The target is a gas vesicle protein from Streptomyces: MYLIHAHLRAPTGASLPYDAARRALALARPEERIEHVSAHPLALPHPVLGFYVLADSLDTAEGRVAQVCLRLLRDCHELAGWVLHRAEAPLVAPLGQGLLGPRETSSERSGLRRK

The starting antibody Fv, with heavy (HC) and light (LC) chains each numbered sequentially: VH: QVQLVQSGAEVKKPGASVKVSCKAFGYTFTQSYMHWVRQAPGQGLEWVGWIHPYSGYTNYAQKFQGRVTMTRDTSISTAYMELSRLRSDDTAVYYCARPDKDSDGLSIWGQGTMVTVSS VL: DIQMTQSPSSVSASVGDRVTIACRASESLIKIANWYQQRPGKAPQLLIYANDTLQSGVPSRFSGSGSGTDFTLTINSLQPEDFATYYCQQETGNSVTFGGGTKLEIK

A model of the two together, with the target as the first chain:
């Protein structure tokens, strides 16, 4: 299971639609093995959709997520003018609790990456 | 049956403009981007840009910025590409193309419109 | 701007041969390539999208793969109708780039 973040750049003044994650999951095809999609509309510098995907490799996971996002931007009228900036695993410590000492509660914050 | 039908061949002089049309049949015109792709005689495919027919948003290849304008008329399901300040190396077949709902590549192509620019 | 470098620019082969065409993107932001076949005088036809998914009606002798910035199209057991020009294509979210093409000629 991979976690992939799709970073979406809005046209001026637009916000991520409240149902963007649900629509992305609905547009996924069975062979793409997208298990869940989360929305992070306040993520900086760009809104993020988080994809949970079953794939044999990271490159495959990233490519599938990119394809589902491009399909979403193509087919969802409310996302006209939005751009997929990148689709990649989030930058996180793989051993998070041991990374910075004590805790899932490290004072440092970054994206989450699954191996 | 999904189909894209383009306007007929055009002959233009350098410095003129050309406007090519692409009429869509058999699906909802506003659901997906319409791409324009050209091919000079004996040469490869070159992406010109796209228009989203719902919003009217456009994106053009850097090479064509300032010379190309893409528009649409949703009431007649027709996209347009206008290229201004024509020069001889704009001689090409101009295609409109789009994906269908079952594939993610450009699965549907118009028949092409030959634009000849000759002095 | 993303550039797609396609190789070889031409290949000469016989019916029954196996041919591989390569494409390399200058950047790896979007790790997806599509492939098109074009016969002389005709519009391009989609063969493969999303690296390895065959378009409906495309024979199983065509296959594709992609990793990072490197993408390939493989044709197993060439048929007479496969002699055409092939293009790779990448979409970067807001723009599109085609490779320069590979002309497949009969030996």
């Amino acid at each position: 299971m991979y976690l992939i973040h799709a970073h979406l750049r809005a046209p001026t003044g637009a916000s991520l639609p409240y149902d963007a994650a649900r629509r992305a999951l609905a547009l996924a095809r069975p062979e793409e093995r997208i298990e869940h999609v989360s929305a992070h509309p306040l993520a900086l510098p760009h809104p993020v959709l988080g994809f949970y995907v079953l794939a044999d490799s990271l490159d495959t996971a990233e490519g599938r997520v990119a394809q589902v996002c491009l399909r979403l931007l193509r087919d969802c009228h409310e996302l006209a003018g939005w751009v997929l900036h990148r689709a990649e695993a989030p930058l996180v410590a793989p051993l998070g609790q041991g990374l910075l000492g004590p805790r899932e509660t490290s004072s440092e914050r970054s994206g989450l990456r699954r191996k | 049956q999904v189909q894209l039908v383009q306007s007929g061949a055009e002959v233009k002089k350098p410095g003129a403009s050309v406007k090519v049309s692409c009429k869509a049949f058999g699906y909802t015109f506003t659901q997906s981007y319409m791409h324009w792709v050209r091919q000079a005689p004996g040469q490869g495919l070159e992406w010109v840009g796209w228009i989203h027919p719902y919003s009217g948003y456009t994106n053009y290849a850097q090479k064509f910025q300032g010379r190309v304008t893409m528009t649409r008329d949703t009431s007649i399901s027709t996209a347009y590409m206008e290229l201004s300040r024509l020069r001889s190396d704009d001689t090409a077949v101009y295609y409109c193309a789009r994906p269908d709902k079952d594939s993610d590549g450009l699965s549907i192509w118009g028949q092409g419109t030959m634009v000849t620019v000759s002095s | 701007d993303i550039q797609m470098t396609q190789s070889p620019s031409s290949v000469s082969a016989s019916v029954g041969d196996r041919v591989t065409i390569a494409c390399r993107a200058s950047e790896s932001l979007i790790k997806i390539a599509n492939w098109y076949q074009q016969r002389p005088g005709k519009a391009p036809q989609l063969l493969i999208y999303a690296n390895d998914t065959l378009q409906s009606g495309v024979p199983s002798r065509f296959s594709g793969s992609g990793s990072g910035t490197d993408f390939t199209l493989t044709i197993n057991s060439l048929q007479p109708e496969d002699f055409a020009t092939y293009y790779c294509q990448q979409e970067t979210g807001n723009s599109v780039t085609f490779g320069g093409g590979t002309k497949l000629e009969i030996k």

All structures and binding outcomes here come from prediction, not measurement.

## Trial 1: HC 52, LC 94

HC His52 grazes target Arg74 and His77, and LC Asn94 rests on target Val83. With HC H52Y/LC N94I, predicted affinity falls sharply. The variant cannot be placed reliably on the target, and neither substitution can be blamed alone. The starting design remains the incumbent, the best so far.

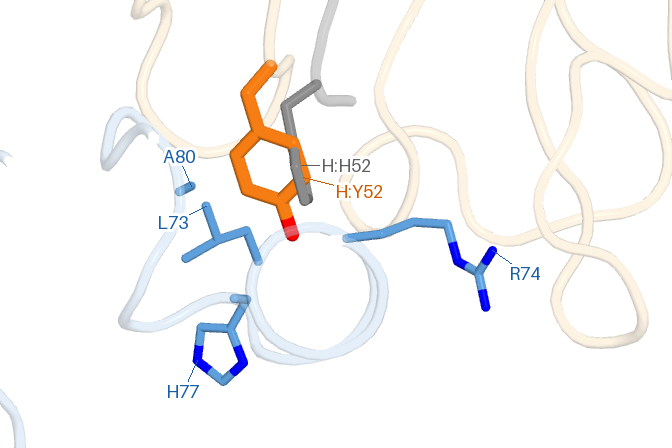
HC H52Y, with the old side chain gray, the new one orange, and target Leu73, Arg74, His77 and Ala80 blue. Dashes in these pictures mark polar contacts in a single prediction; the text follows the consensus of the predictions, so the two can differ.

## Trial 2: HC 55, LC 29

HC Ser55 brushes target Ala80, and LC Leu29 lies against target Arg86. Engineered into the incumbent, HC S55W/LC L29Y loosens predicted binding. HC Trp55 covers Ala80 and hydrogen-bonds to the target His77 backbone, while LC Tyr29 keeps Arg86. These contacts do not explain the decline.

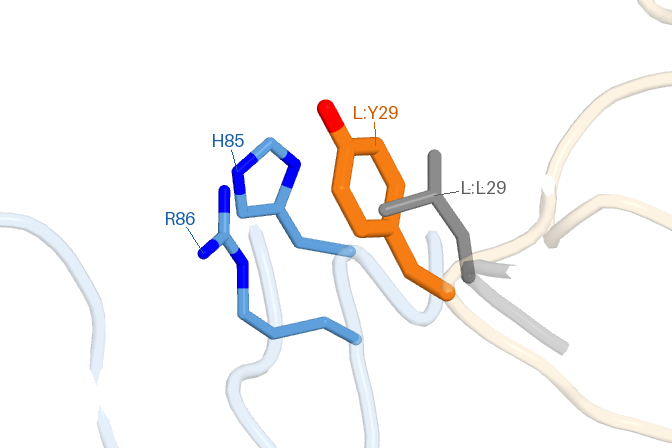
LC L29Y beside target His85 and Arg86.

## Trial 3: HC 57, LC 29

HC Tyr57 covers target Ala80 and Gly81, and LC Leu29 meets target Arg86. With HC Y57F/LC L29F, the binder is expected to bind much as before, so the incumbent stays. HC Phe57 keeps both contacts, suggesting the hydroxyl matters little. LC Phe29 only skims target His85 through Ala87.

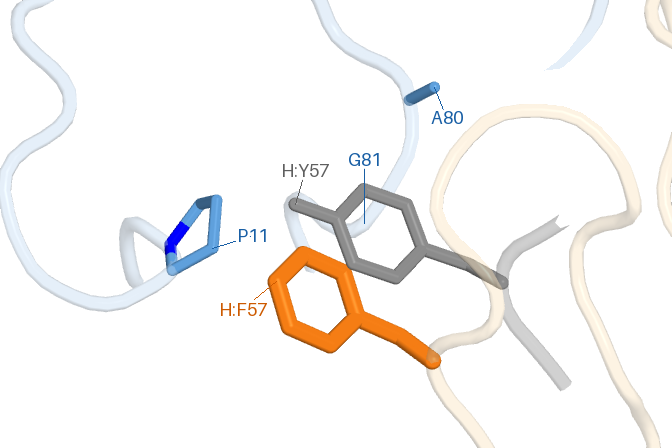
HC Y57F with target Pro11, Ala80 and Gly81.

## Trial 4: HC 31 and 103

HC Gln31 lightly touches target Arg74, Asp75 and His77, while HC Ser103 grazes target Arg29 and Arg74. The computed affinity of HC Q31S/S103A comes out far behind the incumbent's. The HC Ala103 backbone hydrogen-bonds to Arg74 and other contacts form, but HC Asp104 loses its salt bridge to Arg29, and HC Tyr57 leaves target Ala80. Those losses may outweigh the gains.

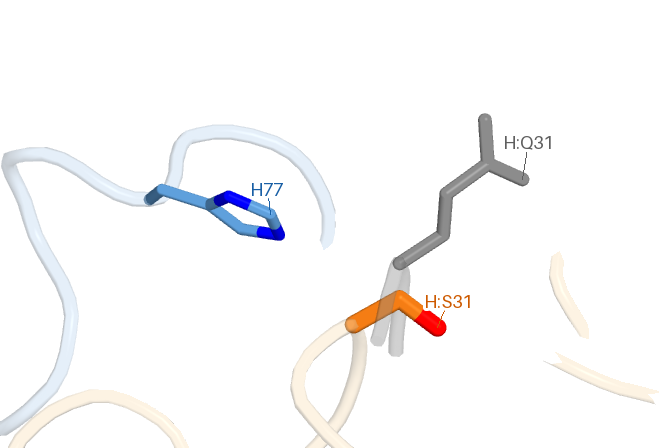
HC Q31S near target His77.

## Trial 5: HC 55 and 103

HC S55L/S103Q enlarges two serines, the first just reaching target Ala80, the second target Arg29 and Arg74. What follows for predicted binding is severe impairment. No dependable complex emerges. Either site may lack room for a larger side chain.

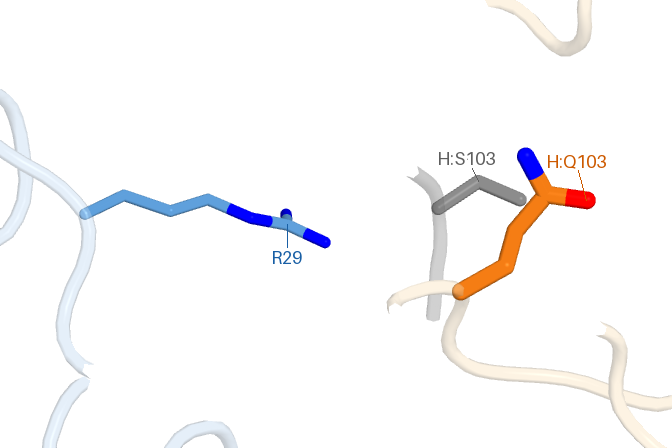
HC S103Q near target Arg29.

## Trial 6: HC 52 and 57

HC His52 skims target Arg74 and His77, and HC Tyr57 lies over target Ala80 and Gly81. With HC H52F/Y57L, affinity is expected to decrease greatly. The modelled placement is too uncertain to show which CDR-H2 substitution is responsible.

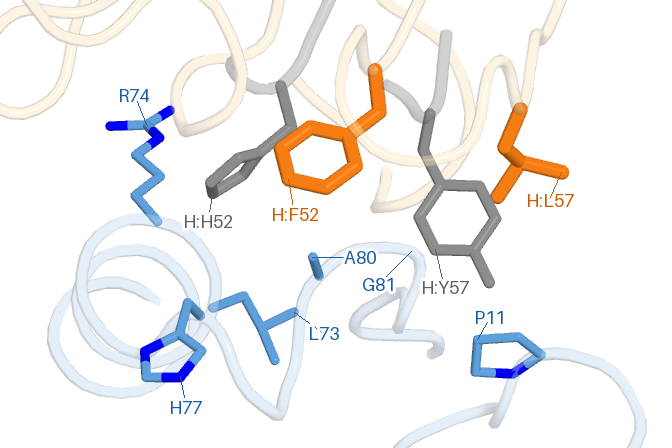
HC H52F/Y57L with target Arg74, His77, Ala80 and Gly81.

## Trial 7: HC 54 and 57

HC Tyr54 leans on target His77, and HC Tyr57 on target Ala80 and Gly81. Built into the incumbent, HC Y54N/Y57L tightens predicted binding, and both substitutions carry forward.

HC Asn54 hardly reaches His77, and HC Leu57 retains Ala80. Elsewhere, HC Tyr33 hydrogen-bonds to the Gly81 backbone, and LC Thr92 forms a backbone-to-backbone hydrogen bond with target Leu84. Smaller side chains may let the Fv settle differently. Since HC Leu57 is tolerated here, HC Phe52 becomes the likelier problem in trial 6.

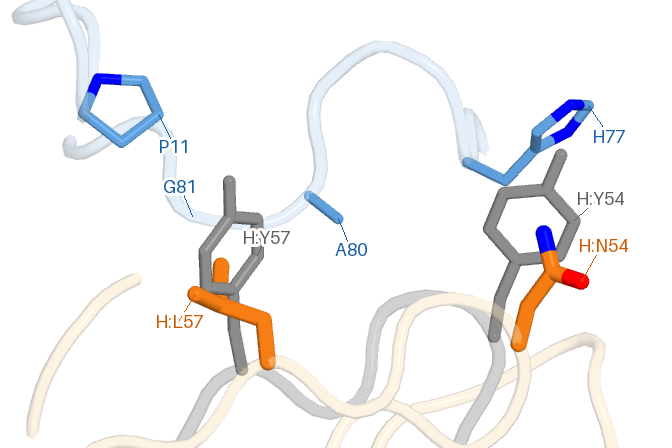
HC Y54N/Y57L with target His77, Ala80 and Gly81.

## Trial 8: HC 57 and 104

HC Leu57 touches target Ala80, while HC Asp104 forms salt bridges with target Arg29, Arg71 and Arg74. With HC L57Y/D104N, the binder is predicted to bind far less avidly.

HC Tyr57 regains target Gly81. HC Asn104 hydrogen-bonds to target Gln67 and Arg74, but a neutral amide cannot form salt bridges, and the hydrogen bonds gained in trial 7 disappear. Losing the charge that complements the arginine cluster is the likeliest cause, though it is not tested alone.

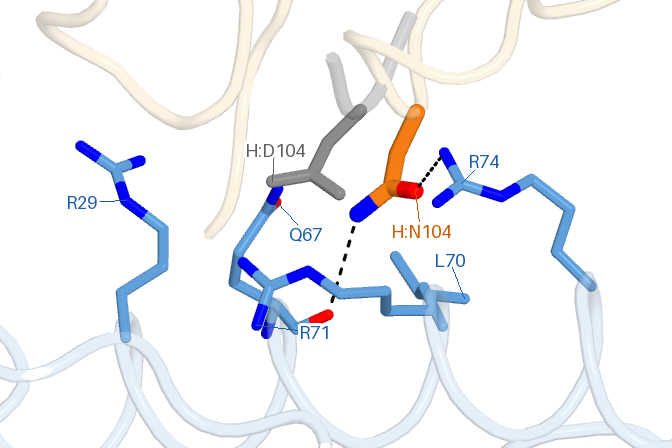
HC D104N among target Arg29, Gln67, Leu70, Arg71 and Arg74.

## Trial 9: HC 101 and 103

In the incumbent, HC Lys101 brushes target Arg29 and Arg74, and the HC Ser103 backbone hydrogen-bonds to Arg74. The predicted affinity of HC K101D/S103Y comes out far behind. No trustworthy binding arrangement is found. An extra acid near arginines looks attractive, but it or the bulky tyrosine may disturb the shape of CDR-H3.

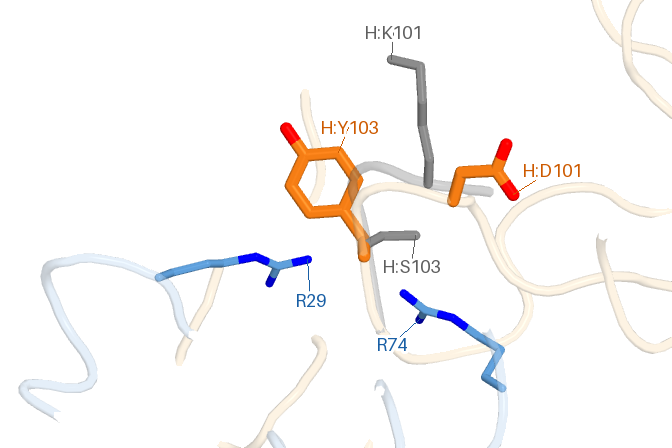
HC K101D/S103Y laid onto the earlier design's pose, with target Arg29 and Arg74.

## Trial 10: HC 52, LC 94

HC His52 now rests against target His77 and Ala80, and LC Asn94 against target Val83. The binder is changed by HC H52Y/LC N94G. What follows is enhanced predicted binding, and this variant becomes the incumbent.

HC Tyr52 keeps both contacts, while LC Gly94 scarcely meets Val83. The LC Gly68 backbone gains a hydrogen bond to target Asp59, and LC Thr92 loses its bond to target Leu84. Trial 1 also contains HC H52Y, so LC 94 may suit glycine better than branched isoleucine, although the backgrounds differ.

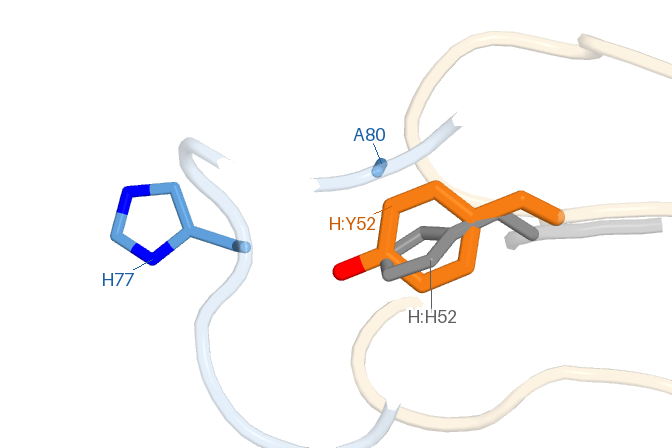
HC H52Y beside target His77 and Ala80.

## Trial 11: HC 54, LC 92

Neither HC Asn54 nor LC Thr92 holds a lasting target contact. With HC N54Y/LC T92N, affinity is predicted to increase, and both substitutions are kept.

The binder shifts, giving up the LC Gly68 hydrogen bond. Restored HC Tyr54 lies against target His77, while LC Asn92 meets target Val83 and pairs its backbone with that of target Leu84. Ring packing on one side and a hold on the target's strand on the other may both contribute.

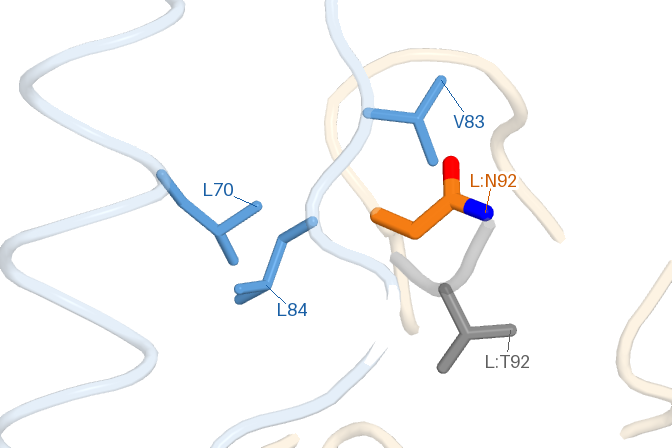
LC T92N with target Leu70, Val83 and Leu84.

## Trial 12: LC 33 and 52

LC Ala33 and LC Asp52 make no consistent contact with the target. Introduced into the incumbent, LC A33V/D52S greatly loosens modelled binding. Neither new residue engages the target, so the contacts offer no explanation. An indirect effect on loop shape is possible.

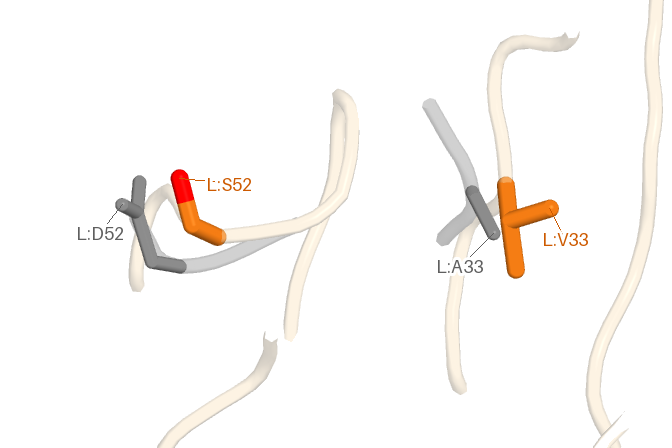
LC A33V/D52S, with no target residue close enough to draw.

## Trial 13: HC 103, LC 92

The HC Ser103 backbone bonds to target Arg74, and LC Asn92 engages target Val83 and Leu84. With HC S103D/LC N92T, the binder is expected to bind much less avidly. Its position on the target is unresolved. Earlier incumbents tolerate LC Thr92, so suspicion falls on replacing HC Ser103, which may help shape CDR-H3.

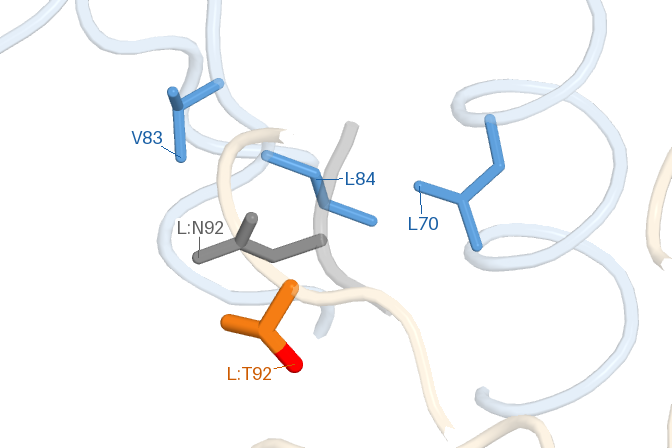
LC N92T laid onto the earlier design's pose, with target Leu70, Val83 and Leu84.

## Trial 14: LC 92 and 93

LC Asn92 holds target Val83 and Leu84, while LC Gly93 grazes target Leu70, Leu73 and Trp82. The computed affinity of LC N92L/G93L comes out behind the incumbent's. LC Leu93 reaches target His85, but LC Leu92 releases the strand and LC Glu91 leaves Leu70. The leucines may prevent CDR-L3 from adopting the shape needed for backbone pairing.

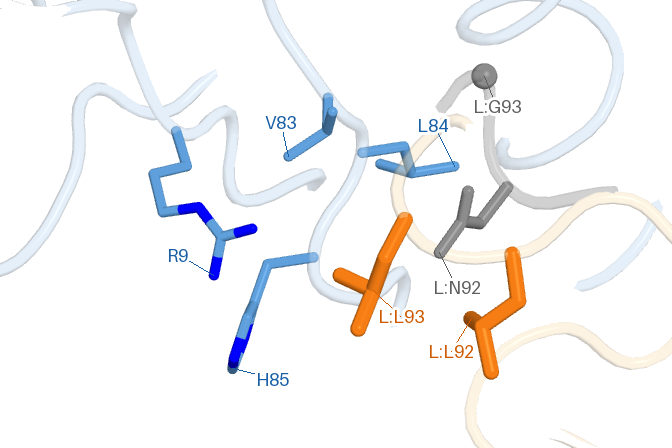
LC N92L/G93L with target Val83, Leu84 and His85, the old binder laid onto the new pose.

## Trial 15: LC 32 and 94

LC Ile32 sits on the target helix at Gly63, Ala66 and Gln67, and LC Gly94 skims target Trp82 and Val83. The binder is changed by LC I32L/G94I. A large impairment of predicted binding follows.

LC Leu32 keeps the helix contacts and LC Ile94 presses on target Gly81 and Val83, so contacts alone do not account for the drop. LC Ile94 also appears in trial 1, hinting that it strains the loop.

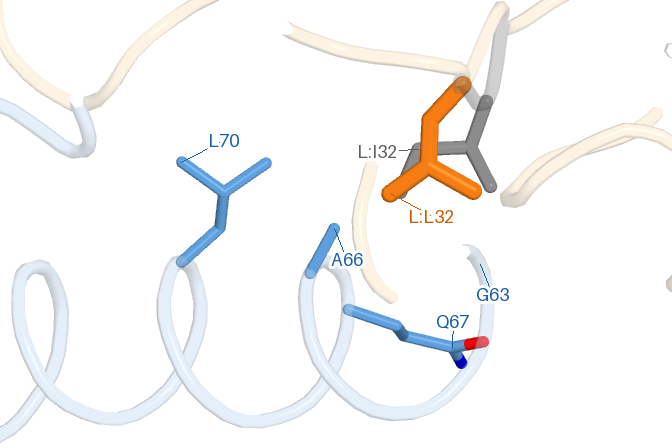
LC I32L against target Gly63, Ala66, Gln67 and Leu70.

## Trial 16: HC 54, LC 32

HC Tyr54 contacts target His77, and LC Ile32 covers target Gly63, Ala66 and Gln67. With HC Y54R/LC I32T, predicted affinity decreases steeply. No reliable complex is obtained. Both substitutions put more polar groups at packing sites, which may be the cause.

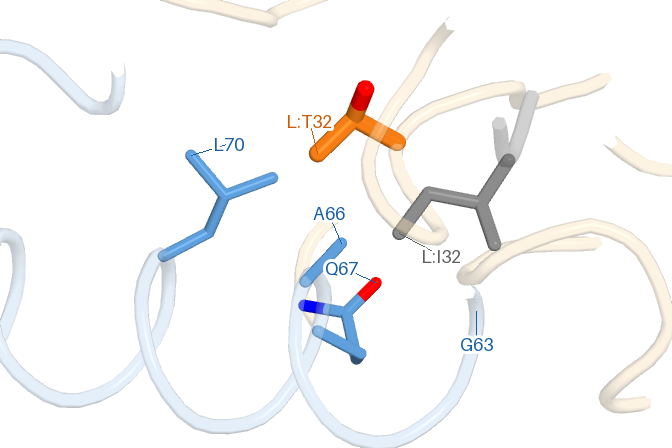
LC I32T laid onto the earlier design's pose, with target Gly63, Ala66, Gln67 and Leu70.

## What the target favors

The best design is the trial 11 variant, which differs from the start by HC H52Y/Y57L and LC T92N/N94G. It ranks far above the start in predicted binding, and its interface is modelled with confidence.

Its sequence: VH: QVQLVQSGAEVKKPGASVKVSCKAFGYTFTQSYMHWVRQAPGQGLEWVGWIYPYSGLTNYAQKFQGRVTMTRDTSISTAYMELSRLRSDDTAVYYCARPDKDSDGLSIWGQGTMVTVSS VL: DIQMTQSPSSVSASVGDRVTIACRASESLIKIANWYQQRPGKAPQLLIYANDTLQSGVPSRFSGSGSGTDFTLTINSLQPEDFATYYCQQENGGSVTFGGGTKLEIK

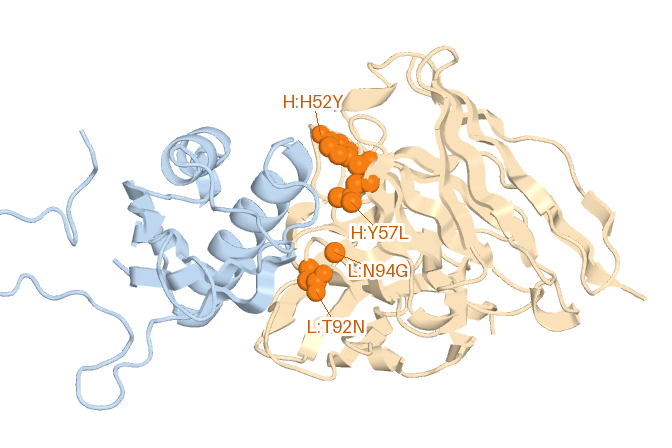
The final complex, with the target pale blue, the binder pale orange, and side chains that differ from the start as orange spheres.

The predictions favor an acid at HC 104, facing target Arg29, Arg71 and Arg74. Around it, HC Tyr33, HC Pro99 and the HC Ser103 backbone also hold Arg74. At the target's His77 to Ala80 loop, they favor tyrosines at HC 52 and 54, the first hydrogen-bonding to His77, together with leucine at HC 57.

Along the target helix, the favored design places hydrophobic LC Ile32 over Gly63 and Ala66, basic LC Lys31 beside Glu62, and LC Glu91 against Leu70. Along the target strand, LC Leu29 and LC Ile30 supply nonpolar packing, and LC Asn92 pairs backbones with Leu84, followed by glycines at LC 93 and 94.

The predictions disfavor neutralizing HC Asp104, replacing HC Ser103 or LC Ile32, enlarging HC Ser55, and putting bulky aliphatic residues at LC 92 to 94. Even LC Ala33 and LC Asp52, outside the interface, appear best left alone. Because every trial changes two residues, each single-position preference remains an inference.